The target was a LexA family protein from Methylobacterium: MSPVTLSPVERRVLQHIRRDILTHGRAPTYDELTAVAGTKGSAHRVVRQLARKGLVVREPQRNRGLRLPAGADTYTIHLEPEADAQLLALAAARDEVPEVIIARALAEYLGRAA

The starting design was a 72-residue minibinder: MSEALRRRLRLFERGAREIYEIFKRRFGDAVTEEDKRRLLEDVVEAVRHNGGRVNLVGRVLLLMDIIRERRR

In silico complex, binder last:
């Protein structure tokens, strides 16, 4: 059984959408997607296909209304105070910010699990 | 840019380079110099323009997805 199959243009469009949302905090417009989809009509069709596959969520009434599915773009965790203090102490000892420690640990885990 | 923000930028850039090297070591040619450049550019832009907030976890997840798609 294969995971969801994407055409080359679907991959390019999805990667562009994900990059803009996750790195810039805002979705691309359909005009901006034209460069990777070829035409604006193709951009709309490809986004519809991605949405049917559960890979994007459309909010057409909003400016820049493309979003990633829930759980795909951000996570909120709550650390117990003792765990939070341990993370902050580790960050201070290593001259790092806590967010980098978390992201590096995730990258190590994902690299190992793949 | 303030000294605190400049220090924050240095720390995030160091972290981003370390993350790139983790993926490069594990996935070789599926991880490119373009991935490194984009990751570093995104960190710089976020530090300068999002009040020092950097969604580095989101960038890790994105790069992993890209690597997985390249390896299919």
């Amino acid at each position: 059984m294969s995971p969801v199959t994407l055409s080359p243009v679907e991959r390019r469009v999805l990667q562009h959408i994900r990059r803009d949302i996750l790195t810039h905090g805002r979705a691309p417009t359909y005009d901006e997607l034209t460069a990777v989809a070829g035409t604006k009509g193709s951009a709309h069709r490809v986004v519809r296909q991605l949405a049917r596959k559960g890979l994007v969520v459309r909010e057409p009434q909003r400016n820049r209304g493309l979003r990633l599915p829930a759980g795909a773009d951000t996570y909120t965790i709550h650390l117990e105070p003792e765990a939070d203090a341990q993370l902050l102490a580790l960050a201070a000892a290593r001259d790092e910010v806590p967010e980098v420690i978390i992201a590096r640990a995730l990258a190590e885990y994902l690299g190992r699990a793949a | 840019m303030s000294e605190a923000l400049r220090r924050r930028l240095r720390l995030f850039e160091r972290g981003a380079r370390e993350i790139y090297e983790i993926f490069k070591r594990r996935f070789g040619d599926a991880v490119t110099e373009e991935d490194k450049r984009r990751l570093l550019e995104d960190v710089v832009e976020a530090v300068r323009h999002n009040g020092g907030r950097v969604n580095l976890v989101g960038r890790v997840l994105l790069l992993m997805d890209i690597i997985r798609e390249r390896r299919r």

The site had two parts. Binder helices 1 and 3 lay against a largely nonpolar target surface running from Val100 to Gly111, while helices 2 and 3 met a more basic patch around target Arg18, Arg19, Leu22 and Thr23. All structures and outcomes below were computed from models of the interface, not measured.

The first mutant carried F12L+R26I, and predicted binding stayed about where it was. Leu12 kept target Val97 but lost Glu99 and Val100, while Ile26 still touched Gly111 but lost Arg112 and a backbone hydrogen bond. New contacts elsewhere may have compensated. The starting design remained the current lead.

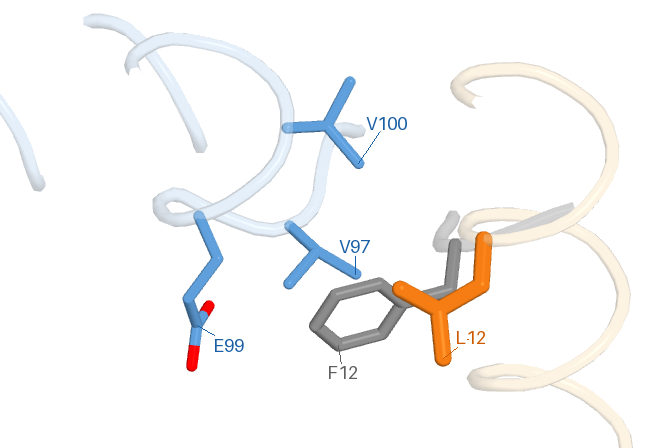
F12L beside target Val97, Glu99 and Val100, with the old side chain gray, the new one orange and target residues blue. Dashes in these pictures mark polar contacts in a single prediction; the discussion ignores those that don't recur across predictions.

On the next prediction, F12H would make binding little different. Histidine preserved the packing against target Val97 and Val100 and hydrogen-bonded to Glu99, so a more polar ring appeared acceptable here. It was not adopted.

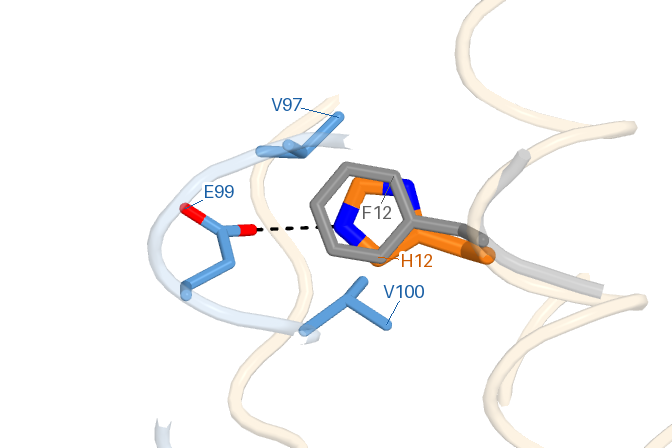
F12H beside target Val97, Glu99 and Val100.

Helix 2 then received E45L, and the computed outcome was essentially no change. Glu45 had only grazed target His24, and leucine found no lasting partner for its nonpolar side chain. The current lead stood.

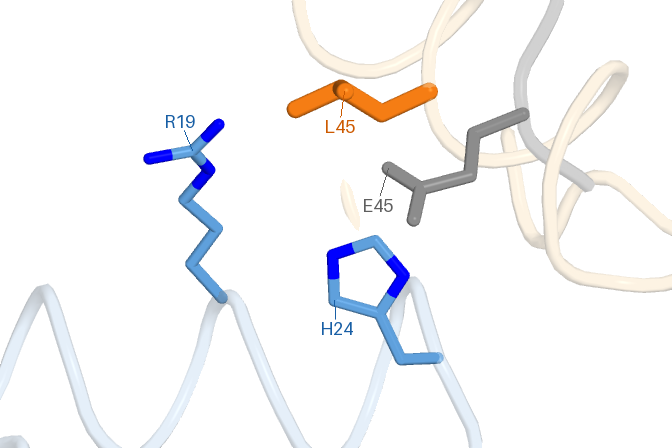
E45L with target Arg19 and His24.

According to the prediction, G15I made the binder far worse at holding the target. Gly15, in helix 1, had just brushed target Val100. The mutant could not be placed reliably, so its contacts are unknown, but a branched side chain may not fit where the helices approach. Glycine stayed.

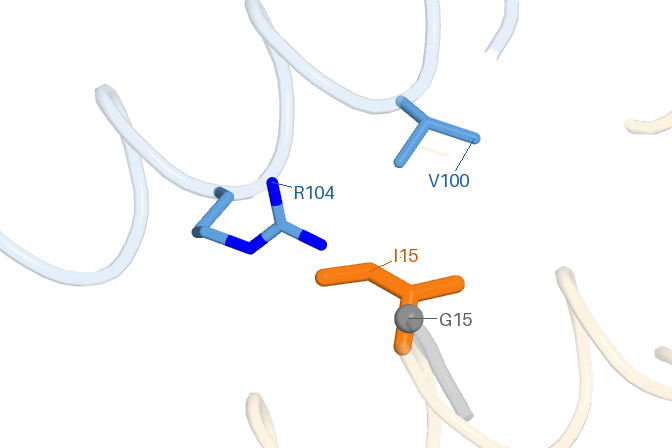
G15I with target Val100 and Arg104.

For R26Y, the modelled outcome against the current lead was a gain. In helix 1, tyrosine gave up arginine's hydrogen bond to the backbone of target Gly111 but still covered Gly111 and Arg112. It added packing and a hydrogen bond with target Glu108, which also formed a salt bridge with binder Arg25. A flat ring plausibly suits the open surface over a glycine. This mutant became the current lead.

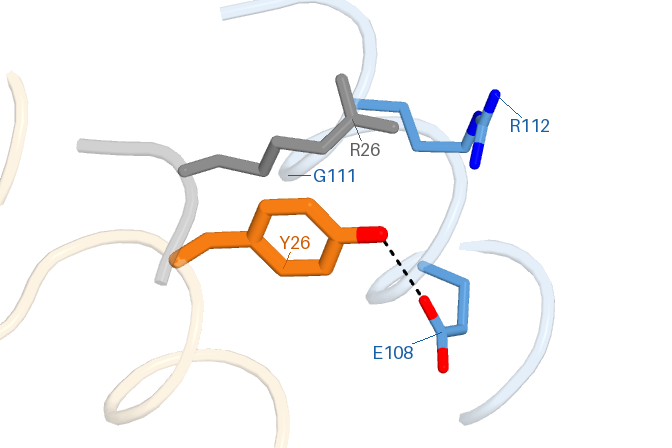
R26Y beside target Glu108, Gly111 and Arg112.

When it came to Y26W, predicted binding held roughly level. Tryptophan lay on target Gly111 and Arg112 without engaging Glu108, suggesting that the aromatic face mattered more than the hydrogen bond. Tyrosine was retained.

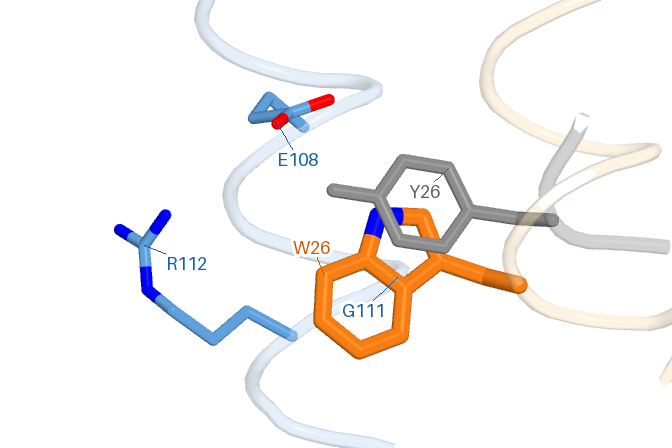
Y26W beside target Glu108, Gly111 and Arg112.

As modelled, I19V would leave binding about the same. In helix 1, Ile19 had reached target Ala103, Arg104 and Ala107, whereas the shorter valine reached only Ala107. The lost packing seemed to cost little, but isoleucine stayed.

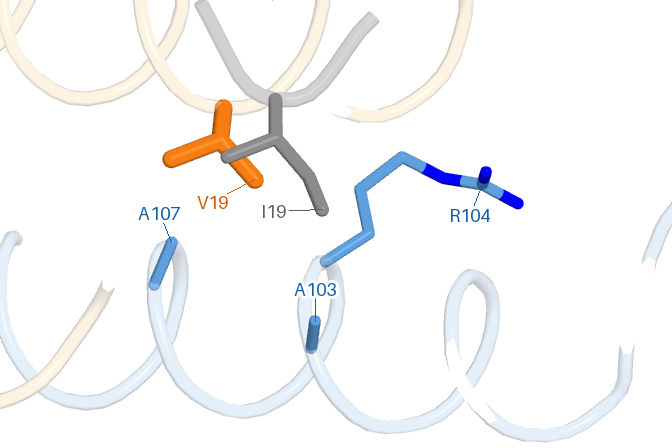
I19V with target Ala103, Arg104 and Ala107.

The next mutation was F27S, and the predicted result was a steep decline. Phe27, in helix 1, had rested on target Gly111 and Ala114, a surface that a small polar serine would probably cover poorly. No trustworthy bound arrangement emerged, and the mutant was dropped.

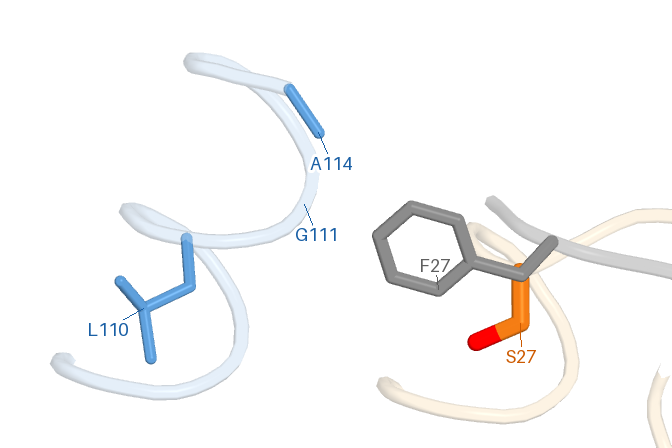
F27S laid onto the earlier design's pose, with target Leu110, Gly111 and Ala114.

By the calculation, A46S made the binder better at holding the target. Ala46, in helix 2, had lacked a steady partner, whereas serine hydrogen-bonded to the backbone of target Thr23. Binder Glu45 also gained packing on Thr23, and binder Asn55 and Arg59 on target Leu22, so the benefit may reflect closer seating of the whole patch. A46S was carried forward.

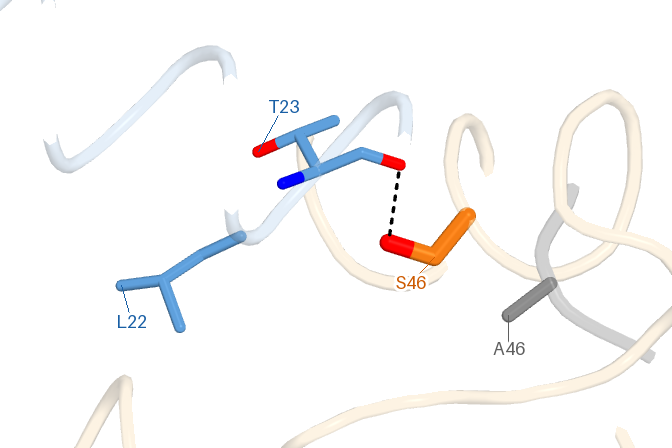
A46S beside target Leu22 and Thr23.

Compared with that new lead, R59F was a predicted gain. Arg59, in helix 3, had both packed against and hydrogen-bonded to target Leu22 and Thr23. Phenylalanine kept only the packing, while binder Asn50 gained a hydrogen bond to the Thr23 backbone and binder Leu62 reached target Gln15. A neutral ring may suit this spot better than another positive charge near the target's arginines. R59F joined the current lead.

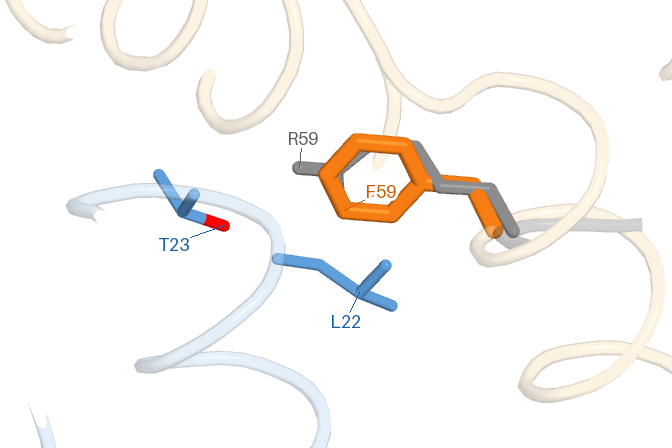
R59F beside target Leu22 and Thr23.

With L62F, computed binding became much worse. Leu62, in helix 3, had nestled among target Gln15, Arg18, Arg19 and Leu22, but phenylalanine touched only the arginines. Binder helix 1 lost packing too, as though the larger ring had shifted the binder. Leucine was kept.

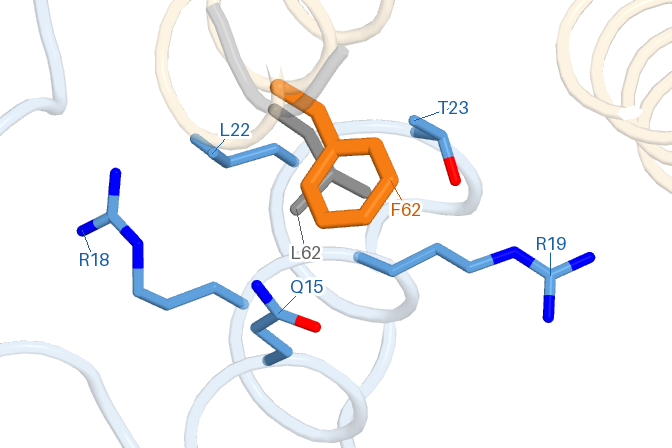
L62F among target Gln15, Arg18, Arg19, Leu22 and Thr23.

On prediction, F12Y+L62F would make binding far weaker. Tyr12 held target Val97 and Val100 but lost Glu99, and Phe62 again missed target Gln15. L62F had been damaging alone and was the likelier cause, though the tyrosine's effect was not isolated. Neither was adopted.

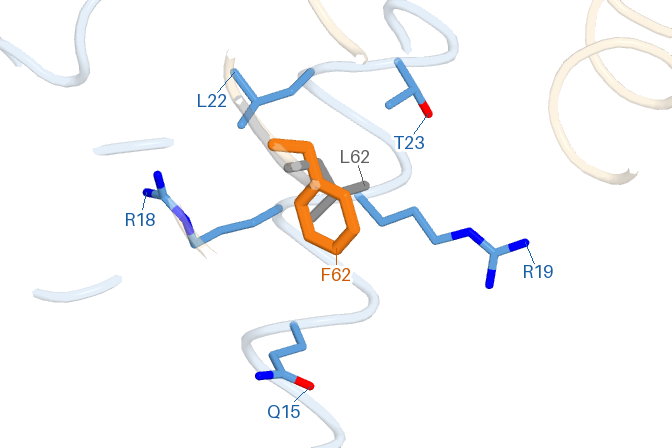
L62F in the double mutant, among target Gln15, Arg18, Arg19, Leu22 and Thr23.

The binder next received S46Q, and modelled binding fell sharply. In the current lead, Ser46 only skimmed target Leu22 and Thr23. Glutamine packed against Thr23 and bonded to its backbone, but binder Ile19, Asp42 and Glu45 each lost packing. The longer side chain may have made its bond at the expense of the wider fit, and serine stayed.

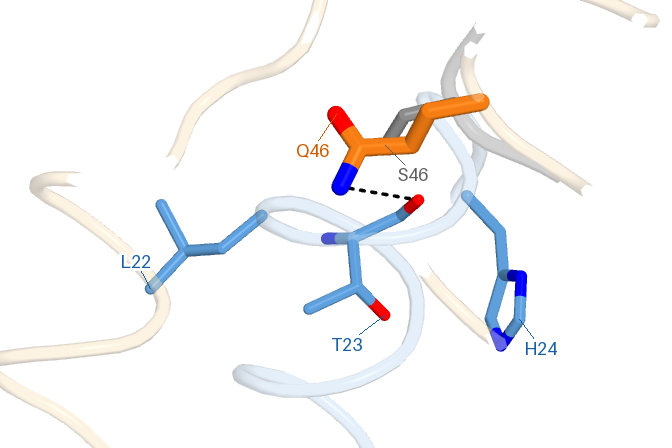
S46Q with target Leu22, Thr23 and His24.

According to the model, R38Q+E45A improved the binder's hold. In helix 2, Gln38 still lay against target Arg19 but no longer set a positive charge beside it, while Ala45 largely withdrew from target Thr23. Relief of repulsion is a reasonable explanation, although neither mutation was tested alone. Both were carried forward.

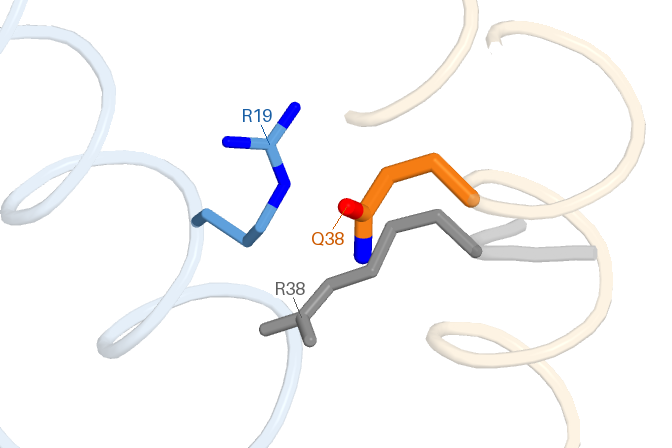
R38Q beside target Arg19.

For D42A+F59S, the predicted outcome against the current lead was a heavy loss. Ala42 touched target Thr23 but could not replace the aspartate's salt bridge to Arg19, and Ser59 surrendered nearly all the ring's contact with target Leu22 and Thr23. Either loss could have mattered, and the pair was discarded.

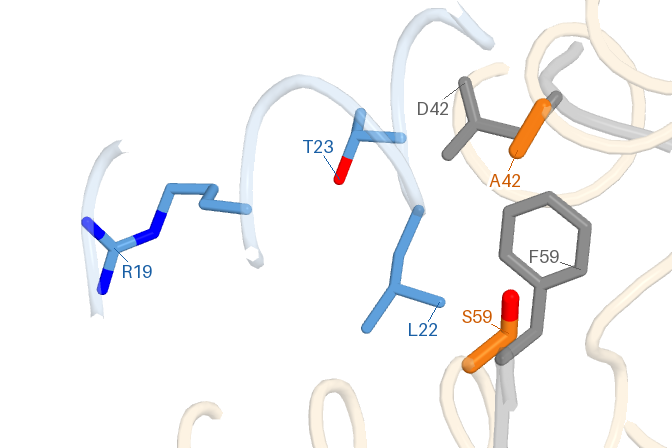
D42A+F59S with target Arg19, Leu22 and Thr23.

As for F23R+L56E, expected binding became far worse, and the mutant had no dependable placement. Binder Phe23 had covered target Ala107, and Leu56 had covered Val100 and Ala103. Burying charges on that nonpolar surface was probably costly, though the two effects could not be separated. Neither was kept.

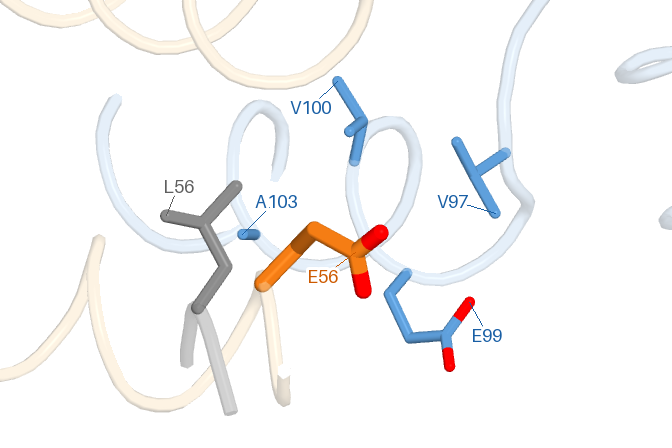
L56E laid onto the earlier design's pose, with target Val97, Glu99, Val100 and Ala103.

On the following prediction, L62T would make binding much weaker. Threonine scarcely reached target Arg18 and Leu22 and lost Gln15 and Arg19. Taken with the phenylalanine result, this suggested a recess matched to the size and shape of leucine, which remained in place.

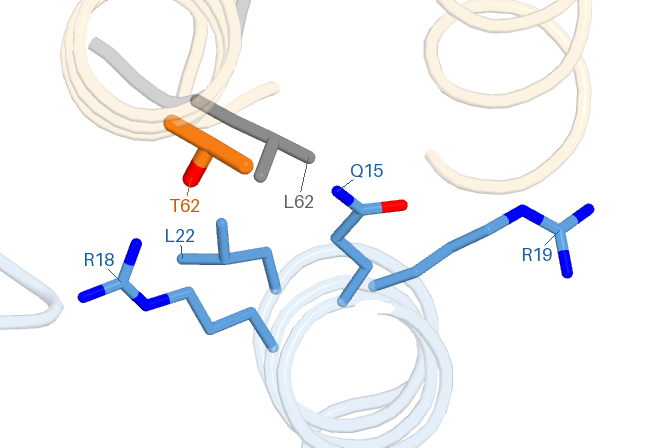
L62T among target Gln15, Arg18, Arg19 and Leu22.

The binder was then given D42L+N50D, and the computed outcome was a large decline. Leu42 forfeited the salt bridge to target Arg19. In a binder loop, Asp50 lost the hydrogen bond to the backbone of target Thr23, perhaps because aspartate lacks asparagine's amide donor. Their separate costs were unknown, and both were rejected.

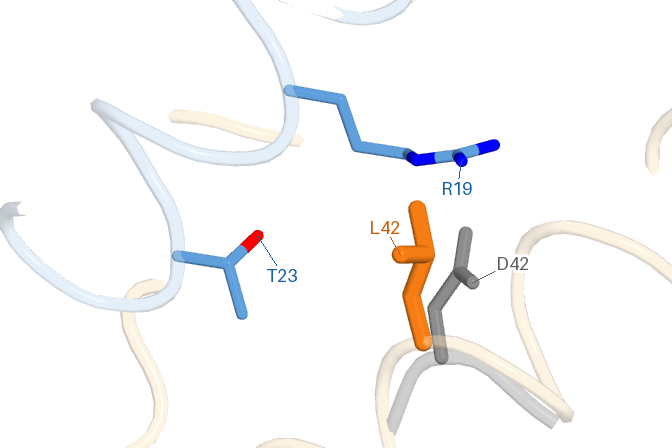
D42L with target Arg19 and Thr23.

The best design overall carried R26Y+R38Q+E45A+A46S+R59F, had a confidently modelled interface, and was predicted to bind far better than the start: MSEALRRRLRLFERGAREIYEIFKRYFGDAVTEEDKRQLLEDVVASVRHNGGRVNLVGFVLLLMDIIRERRR

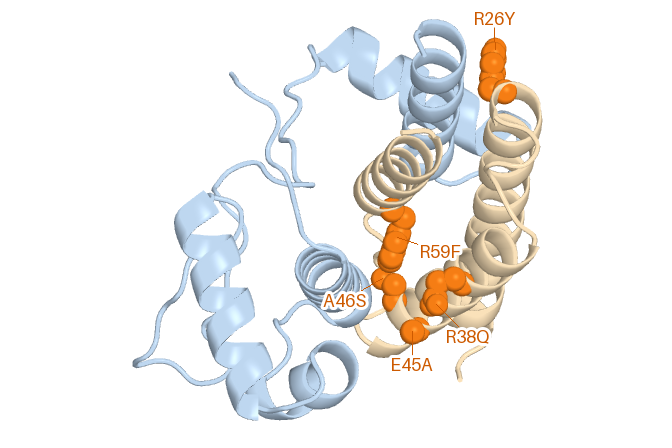
The final complex, with the target pale blue, the binder pale orange and side chains that differ from the start as orange spheres.

Along the target surface from Val100 to Ala114, the predictions favored nonpolar cover from binder Phe23, Phe27 and Leu56, although Phe23 and Leu56 were tested only together. They also favored glycine over isoleucine at binder position 15, and an aromatic ring at 26 over target Gly111. Binder positions 12, 19 and 45 appeared more forgiving.

At the basic patch, the predictions favored leucine at binder position 62, phenylalanine at 59 and a small polar serine at 46. Paired mutations further pointed to binder Asp42 and a neutral residue at 38 beside target Arg19, and to binder Asn50 against the backbone of target Thr23. They argued against added bulk at binder positions 15, 46 and 62, small polar replacements at 27 and 62, and charges facing the target's nonpolar surface.